Engineer: The target is a bacterial SiaC family regulatory phosphoprotein domain-containing protein: MAKNTIFVLNTEKAMEIIRVEKTNNTPSIFIDEANMFCSIKGASFPEDAYPVYQHVLDWLGRVKEKLSSKLVIEFDYDFLNSISHKKVWQILDELKSMHNDGKDVSVVWYYLENDEDIMEAGEDLAELMNIPFKLIAKEV

The starting design is a 79-residue minibinder: RRFELEDFEALSPAAQARVKRLFEAFRSDDDDYDPAEIYNPNLPPPTDEEREELRRHADEPMFQLVAGLVAREARRAAR

This is the structural model for those sequences.
């Protein structure tokens, strides 16, 4: 295997792909570090949000200092309970900190056009966090 | 629209108690709080001292998020 160490060093360390399958009460999580992209999708009403959401917070902690390209987190919730709201706030607070340090971060928040609860949650967070934040209505 | 101190004062005593409890839960490092305690209809209203303490946080984004969540729930229940 000719110079495999050099090829590995030239490609750097492998970029992470993290997939967490959804359950009845927890969302799916997809993280693609090569594209600096995270997607959180589905219904979120766990009693303990730590095991699911810590995947995102741990990833942000690993990449925040070395971020050199745009990072996007998409939220596509069917339902969001209060403990999940706390986790979303923690994720957005971390993005706010990165934004204040000059990093290129942004949020995409999907909502069904007839879902006032999810729409208003996104509007409130966009106003409170004051970071690049796009609200996208989905047709029913 | 920013949640203002006047909006908090307009909440029922029960809703103000929920804001207090939810704000305490959000500030905690503990992710395992009991929602039944927050939405317990028998929660005592905040004391005047507790309301004054909450008012000192009125400009904090975390407080505004929590108060907005409770206010939104109150509007939905009134429909």

Where do they meet?

Analyst: On a mostly helical face of the target. Target Ser82, Ile83, Lys86 and Lys87 meet the binder's helix 2 and the loop after it. The binder's helix 5 runs across target His85, Trp89, Leu125 and Leu128 to an acidic stretch including Asp117, Glu120 and Asp124. Every structure and outcome here is computed rather than measured. Each step is compared with the reference, the best design so far.

Engineer: What does R72Y do to the binder's predicted affinity for the target?

Analyst: Lowers it. Binder Arg72, in helix 5, lies against target Glu120 and forms a salt bridge with Asp124. Tyrosine keeps the Glu120 contact and hydrogen-bonds to target Asp117, but a neutral ring apparently cannot replace a positive charge among these carboxylates. The starting design remains the reference.

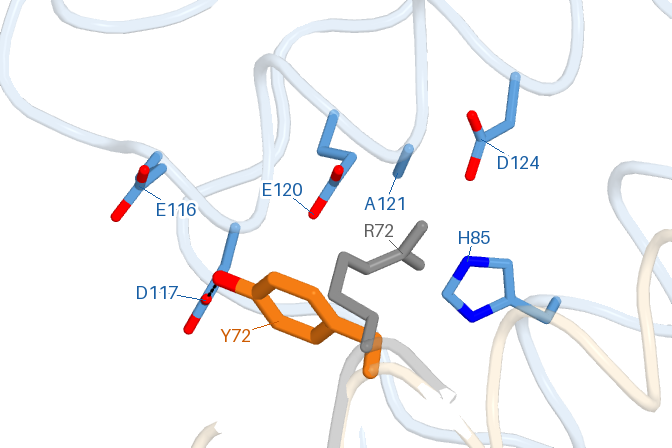
R72Y near target Asp117, Glu120 and Asp124, with the old side chain gray, the new one orange and target residues blue. Only one of the repeated predictions is pictured each time, with dashes for its possible hydrogen bonds; the text follows the consensus of the predictions, so the two can differ.

Engineer: Weaker or stronger in the prediction: the binder with F26Y+S28W+M62W+L65M?

Analyst: Much weaker, so the set is dropped. In the reference, Phe26 in helix 2 rests on target His85 and Lys86, and the backbone of loop residue Ser28 bonds to that lysine. Met62 and Leu65, in helix 5, cover target Trp89. The variant has no reliable placement. Added bulk may crowd the interface, but no individual substitution can be blamed.

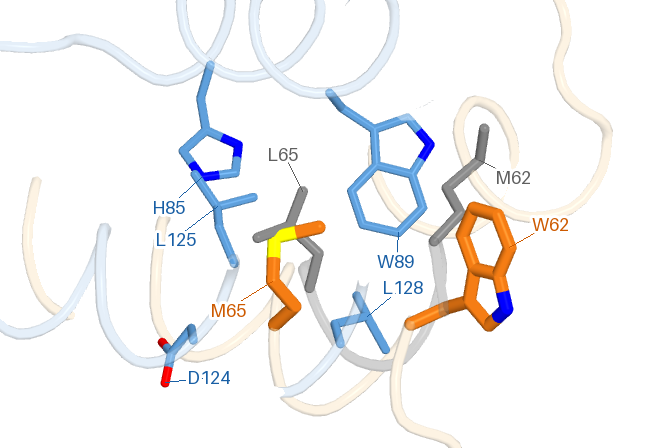
L65M and M62W near target His85, Trp89, Leu125 and Leu128.

Engineer: Predicted gain, loss or no change from G68R?

Analyst: Gain. Binder Gly68, in helix 5, has no lasting contact with the target. Arginine reaches across to lie against target Asp124 and Leu128, forming salt bridges with Asp124 and Glu127. Its long stem and charged tip seem suited to this border between nonpolar and acidic surface, and it generally supports a helix better than glycine. G68R enters the reference.

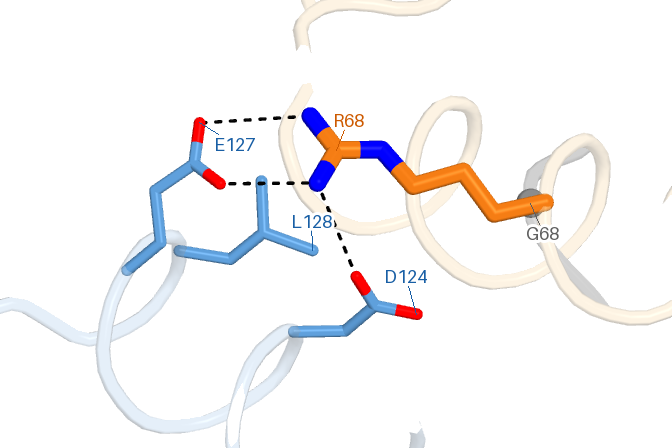
G68R near target Asp124, Glu127 and Leu128.

Engineer: What does L22Q do to the modelled affinity?

Analyst: Lowers it sharply, and leucine stays. Binder Leu22, in helix 2, only grazes target Ser82, yet with glutamine the complex has no dependable arrangement. So small a contact does not explain the loss. Perhaps leucine supports the binder's own fold.

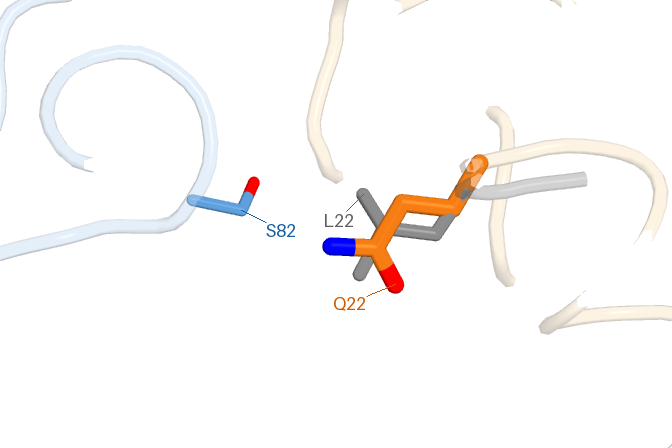
L22Q near target Ser82, with the variant laid onto the earlier design's pose.

Engineer: Is the binder with Y33F predicted to be weaker or stronger?

Analyst: Neither. Binder Tyr33, in a loop, hydrogen-bonds to target Ser82 and the backbone of Ser82 and Ile83, while resting on Ile83. Phenylalanine gives up those bonds but sits against both residues and target Lys86. Binder Asp32 also comes near target Asp48, a like charge. The hydroxyl seems dispensable, though the reference keeps it.

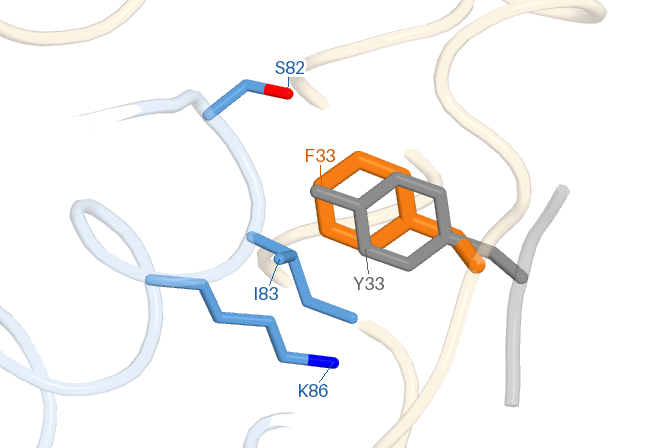
Y33F near target Ser82, Ile83 and Lys86.

Engineer: Gain, loss or no change expected from R76K?

Analyst: No change. In the reference, Arg76 of helix 5 pairs with target Glu116, Asp117 and Glu120. Lysine pairs only with Asp117. Keeping a positive charge near the acidic stretch may be enough here, however many partners it has. Arginine stays.

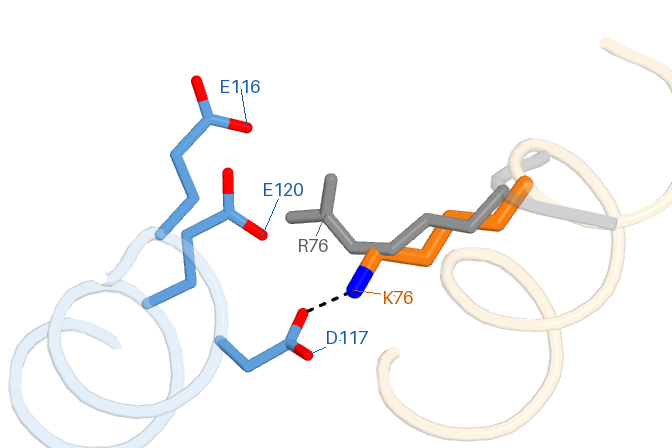
R76K near target Glu116, Asp117 and Glu120.

Engineer: What does M62P do to the predicted affinity?

Analyst: Lowers it. Methionine and proline both touch target Trp89 from this helix 5 position, so the contacts leave the loss unexplained. Proline is shorter and restricts the backbone, which might spoil the fit against the tryptophan. The reference keeps methionine.

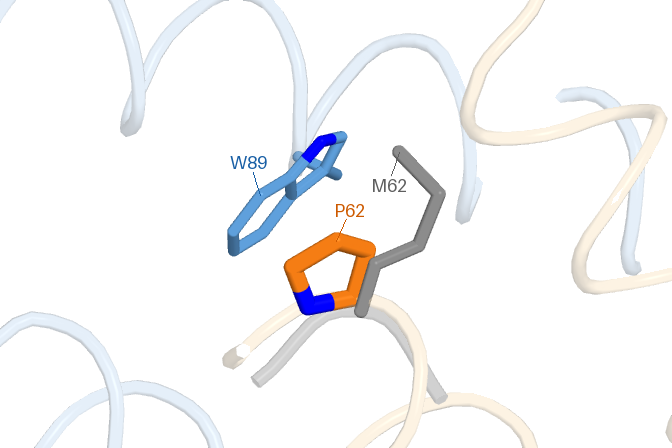
M62P near target Trp89.

Engineer: Weaker or stronger, as modelled: the binder with A25E+F26L+M62E+R79L?

Analyst: Much weaker. In helix 2, Glu25 keeps alanine's backbone bond to target Lys86 and adds a salt bridge, while Leu26 trades the ring's contact with target His85 for Trp89. Glu62 puts a charge against that tryptophan, and Leu79, at the binder's tail, loses the salt bridge to target Glu116.

Elsewhere, binder Arg1 pairs with target Glu123, but binder Ser28 and Tyr33 lose hydrogen bonds to target Lys86 and Ser82, respectively. The cost cannot be assigned to one substitution, and none is kept.

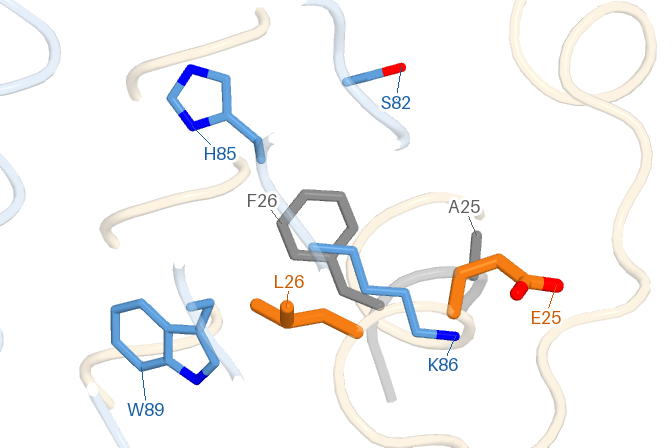
F26L and A25E near target His85, Lys86 and Trp89.

Engineer: Predicted gain, loss or no change from R72Y, now with Arg68 present?

Analyst: Loss. Tyrosine again bonds to target Asp117, while arginine's salt bridges to target Glu120 and Asp124 disappear. Binder Arg79 also loses target Glu116, though binder Arg1 pairs with Glu127. The neighboring Arg68 does not appear to make this charge redundant, and Arg72 stays.

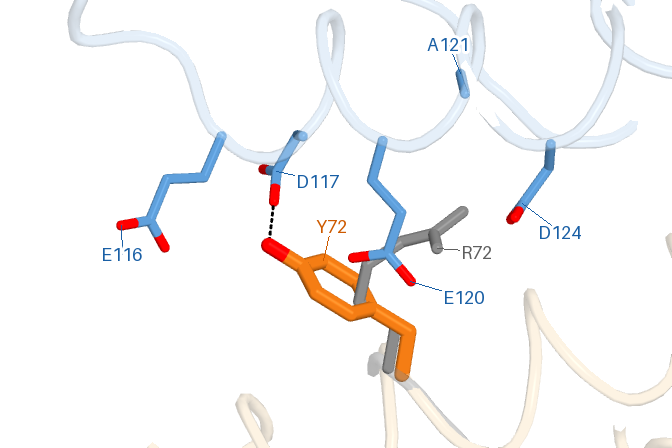
R72Y near target Asp117, Glu120 and Asp124.

Engineer: What does L65F do to the computed affinity?

Analyst: Raises it. Binder Leu65, in helix 5, sits on target Trp89, Leu125 and Leu128. Phenylalanine keeps those partners and extends to target His85 and Asp124, suggesting that the broad ring fills this largely nonpolar patch better. Binder Phe26 also gains contact with target Trp89, and binder Tyr39 with target Ser82. L65F joins G68R in the reference.

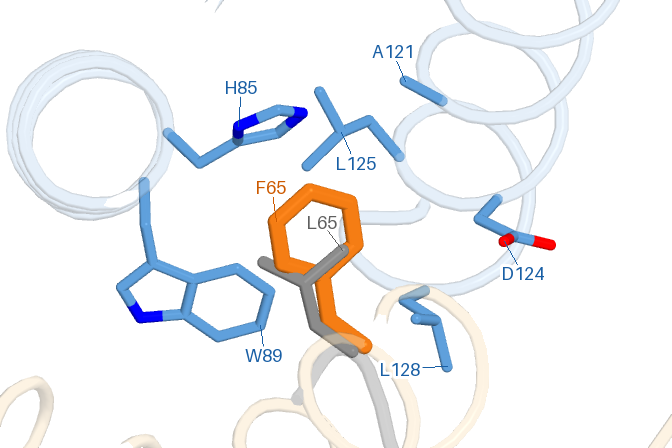
L65F near target His85, Trp89, Asp124, Leu125 and Leu128.

Engineer: Weaker or stronger in the prediction: this reference with Y33F?

Analyst: Neither. The binder's loop again exchanges hydrogen bonds to the backbone of target Ser82 and Ile83 for broader contact with Ser82, Ile83 and Lys86. The trade appears even in both backgrounds, and tyrosine remains in the reference.

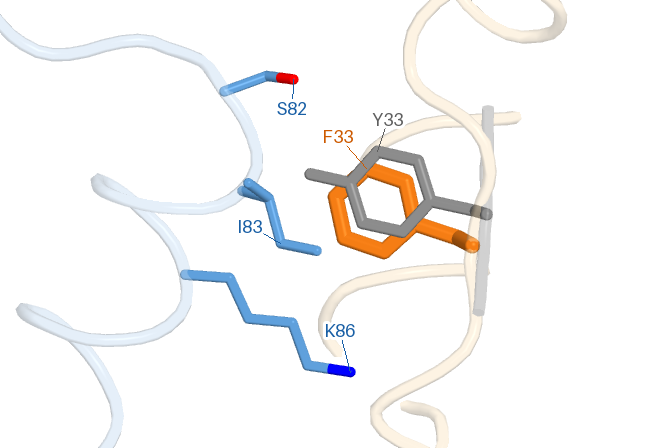
Y33F near target Ser82, Ile83 and Lys86.

Engineer: Gain, loss or no change expected from P61K?

Analyst: A large loss. Binder Pro61, in helix 5, nestles against target Trp89 and Leu128. Lysine gives up that fit and brings its positive charge near target Lys96. Binder Phe26 loses target Trp89 too, and binder Arg72 touches target Ala121 but loses its Glu120 salt bridge. Lost packing and repulsion probably both contribute. Proline stays.

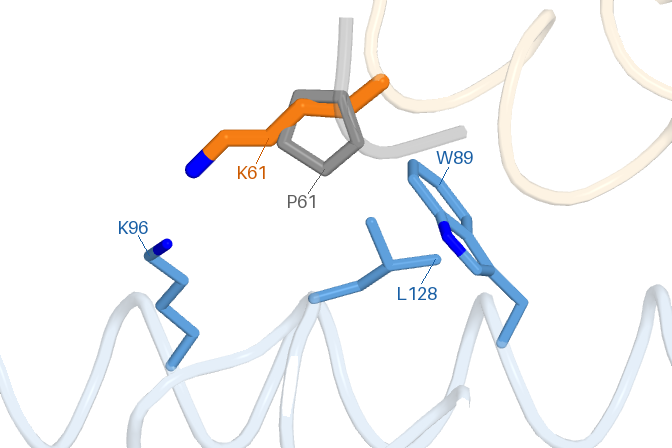
P61K near target Trp89, Lys96 and Leu128.

Engineer: What does A67G do to the modelled affinity?

Analyst: Nothing meaningful; it holds steady. This helix 5 position makes no persistent target contact with either residue. Glycine can loosen a helix, but no cost shows here. The reference keeps alanine.

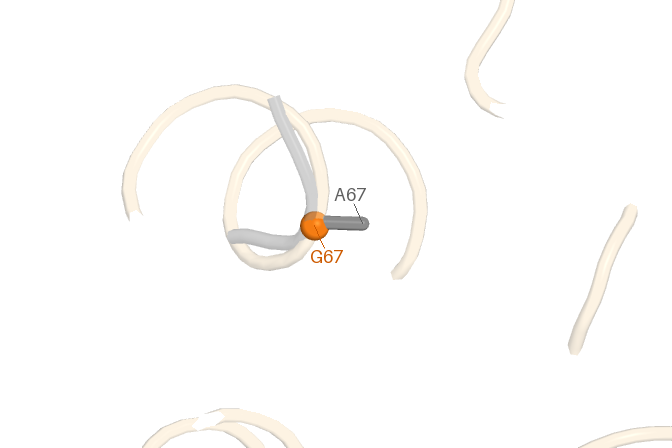
A67G, with no target residue close enough to be drawn.

Engineer: Is the binder with Q64M+F65N+R72V+R79N predicted to be weaker or stronger?

Analyst: Much weaker, with no trustworthy placement on the target. The set replaces helix 5's Gln64 on target Leu128, Phe65 on the patch around target Trp89, and Arg72 among the target's acids. It also replaces Arg79 at the tail. Losing both the ring and the Arg72 charge is a plausible cause, though the effects are not separated. The reference stands.

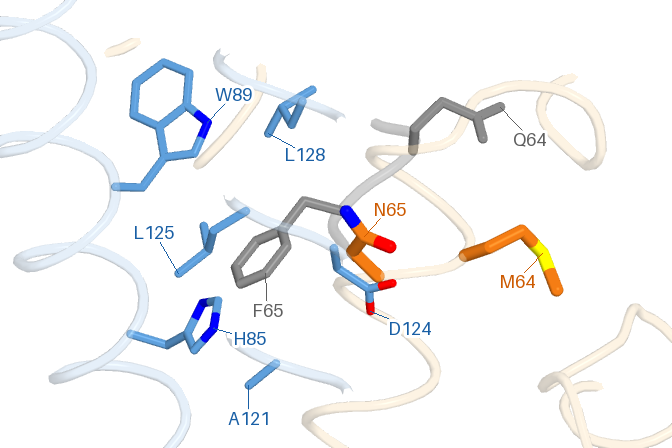
F65N and Q64M near target His85, Trp89, Leu125 and Leu128.

Engineer: Predicted gain, loss or no change from R79N alone?

Analyst: No change. In this reference, Arg79 only brushes target Glu116, and asparagine makes no regular contact. Farther away, binder Asp30 and Asp31 lose their bonds to the target's lysines, while binder Arg18 and Leu22 engage target Ser82 and Asp30 meets target Tyr50. R79N is not kept, but it alone seems unlikely to explain the preceding loss.

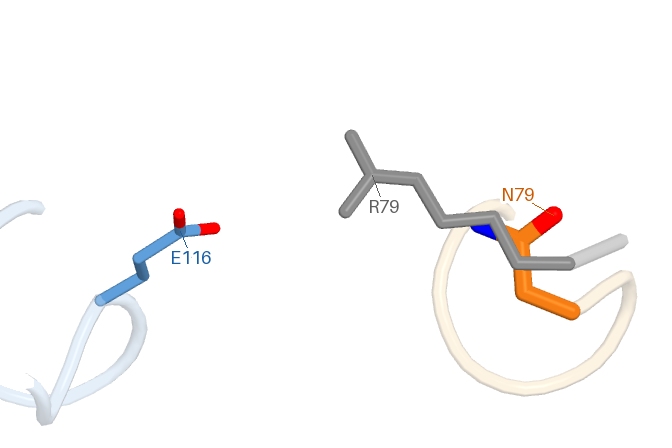
R79N near target Glu116.

Engineer: What does D31E+Y33F+P35E+L69Y do to the predicted affinity?

Analyst: Raises it, and the whole set enters the reference. In the binder's loop, Glu31 keeps aspartate's salt bridge to target Lys87, loses the one to Lys86 and reaches target Tyr50. Phe33 makes its familiar exchange of hydrogen bonds for packing. Binder Asp32 bonds to the backbone of target Ala49, despite lying against the like-charged Asp48.

In helix 3, Pro35 hardly reaches target Ser82, whereas Glu35 hydrogen-bonds to target Asn81 and Ser82 and touches Ile83. In helix 5, Tyr69 keeps leucine's contact with target His85 and adds a bond to the Ser82 backbone. Better pairing with these polar groups may explain the gain, but no single substitution can claim it.

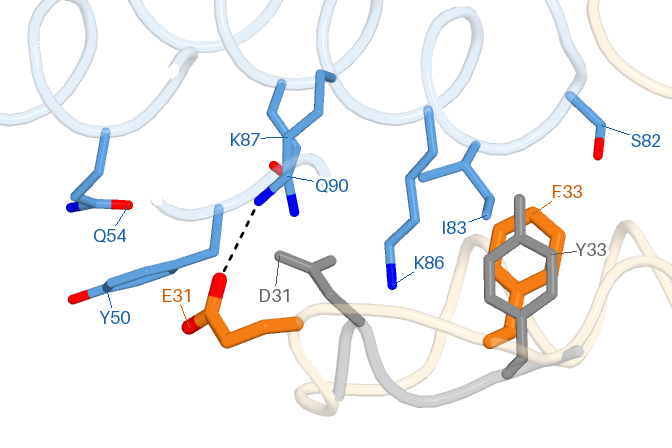
Y33F and D31E near target Tyr50, Ser82, Ile83, Lys86 and Lys87.

Engineer: Weaker or stronger, as modelled: the binder with E35Q?

Analyst: Neither. Like glutamate, glutamine hydrogen-bonds to target Asn81 and Ser82 and touches Ile83. Its backbone partner shifts from target Ser82 to Pro46. The negative charge therefore seems unnecessary at this helix 3 position. Glutamate stays.

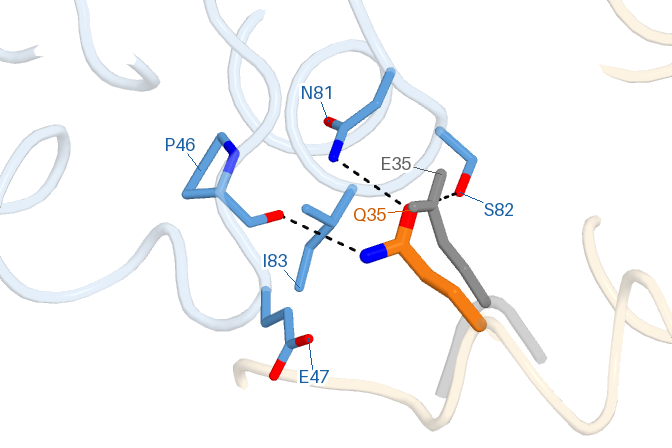
E35Q near target Pro46, Asn81, Ser82 and Ile83.

Engineer: Gain, loss or no change expected from Y69Q?

Analyst: Loss. Glutamine still touches target His85 and hydrogen-bonds to Ser82, but lacks tyrosine's backbone bond and packing at that serine. Binder Tyr39 gains a bond to Ser82, while binder Glu35 shifts its packing from target Ile83 toward Ser82. A rigid ring with a polar tip apparently fits better than a flexible amide. Tyrosine stays.

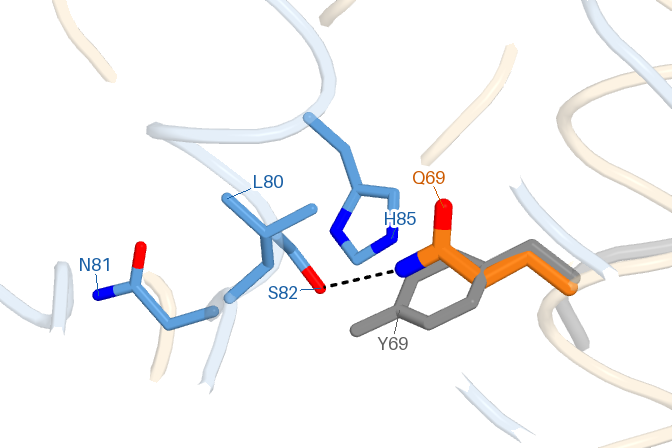
Y69Q near target Ser82 and His85.

Engineer: Which design comes out best overall?

Analyst: The one carrying D31E+Y33F+P35E+L65F+G68R+L69Y, with a confidently modelled interface and much stronger predicted binding than the start: RRFELEDFEALSPAAQARVKRLFEAFRSDDEDFDEAEIYNPNLPPPTDEEREELRRHADEPMFQFVARYVAREARRAAR

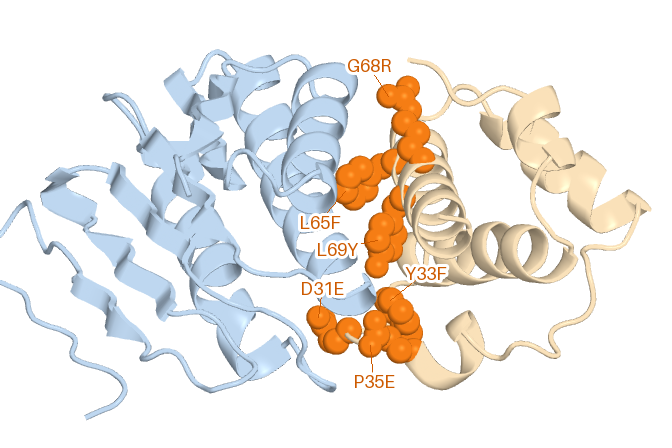
The final complex, with the target pale blue, the binder pale orange and side chains that differ from the start as orange spheres.

Engineer: What does this target want from a binder?

Analyst: The predictions favor nonpolar cover around target Trp89 and Leu128, with phenylalanine at binder position 65, flanked by Pro61 and Met62. Along the target's acidic stretch they favor arginine at binder positions 68 and 72, while 76 accepts lysine too.

Around target Asn81 through Lys87, they favor rings combined with hydrogen bonding. Binder Tyr69 bridges target Ser82 and His85, position 33 takes either tyrosine or phenylalanine, and 35 takes glutamate or glutamine. Binder Phe26 and the acid at 31 also contribute contacts, though neither is tested alone. Positions 67 and 79 tolerate the replacements tried.

The predictions argue against lysine at binder position 61, proline at 62, tyrosine at 72 and glutamine at 69. They also favor keeping binder Leu22, a reminder that a residue with little target contact can still matter greatly.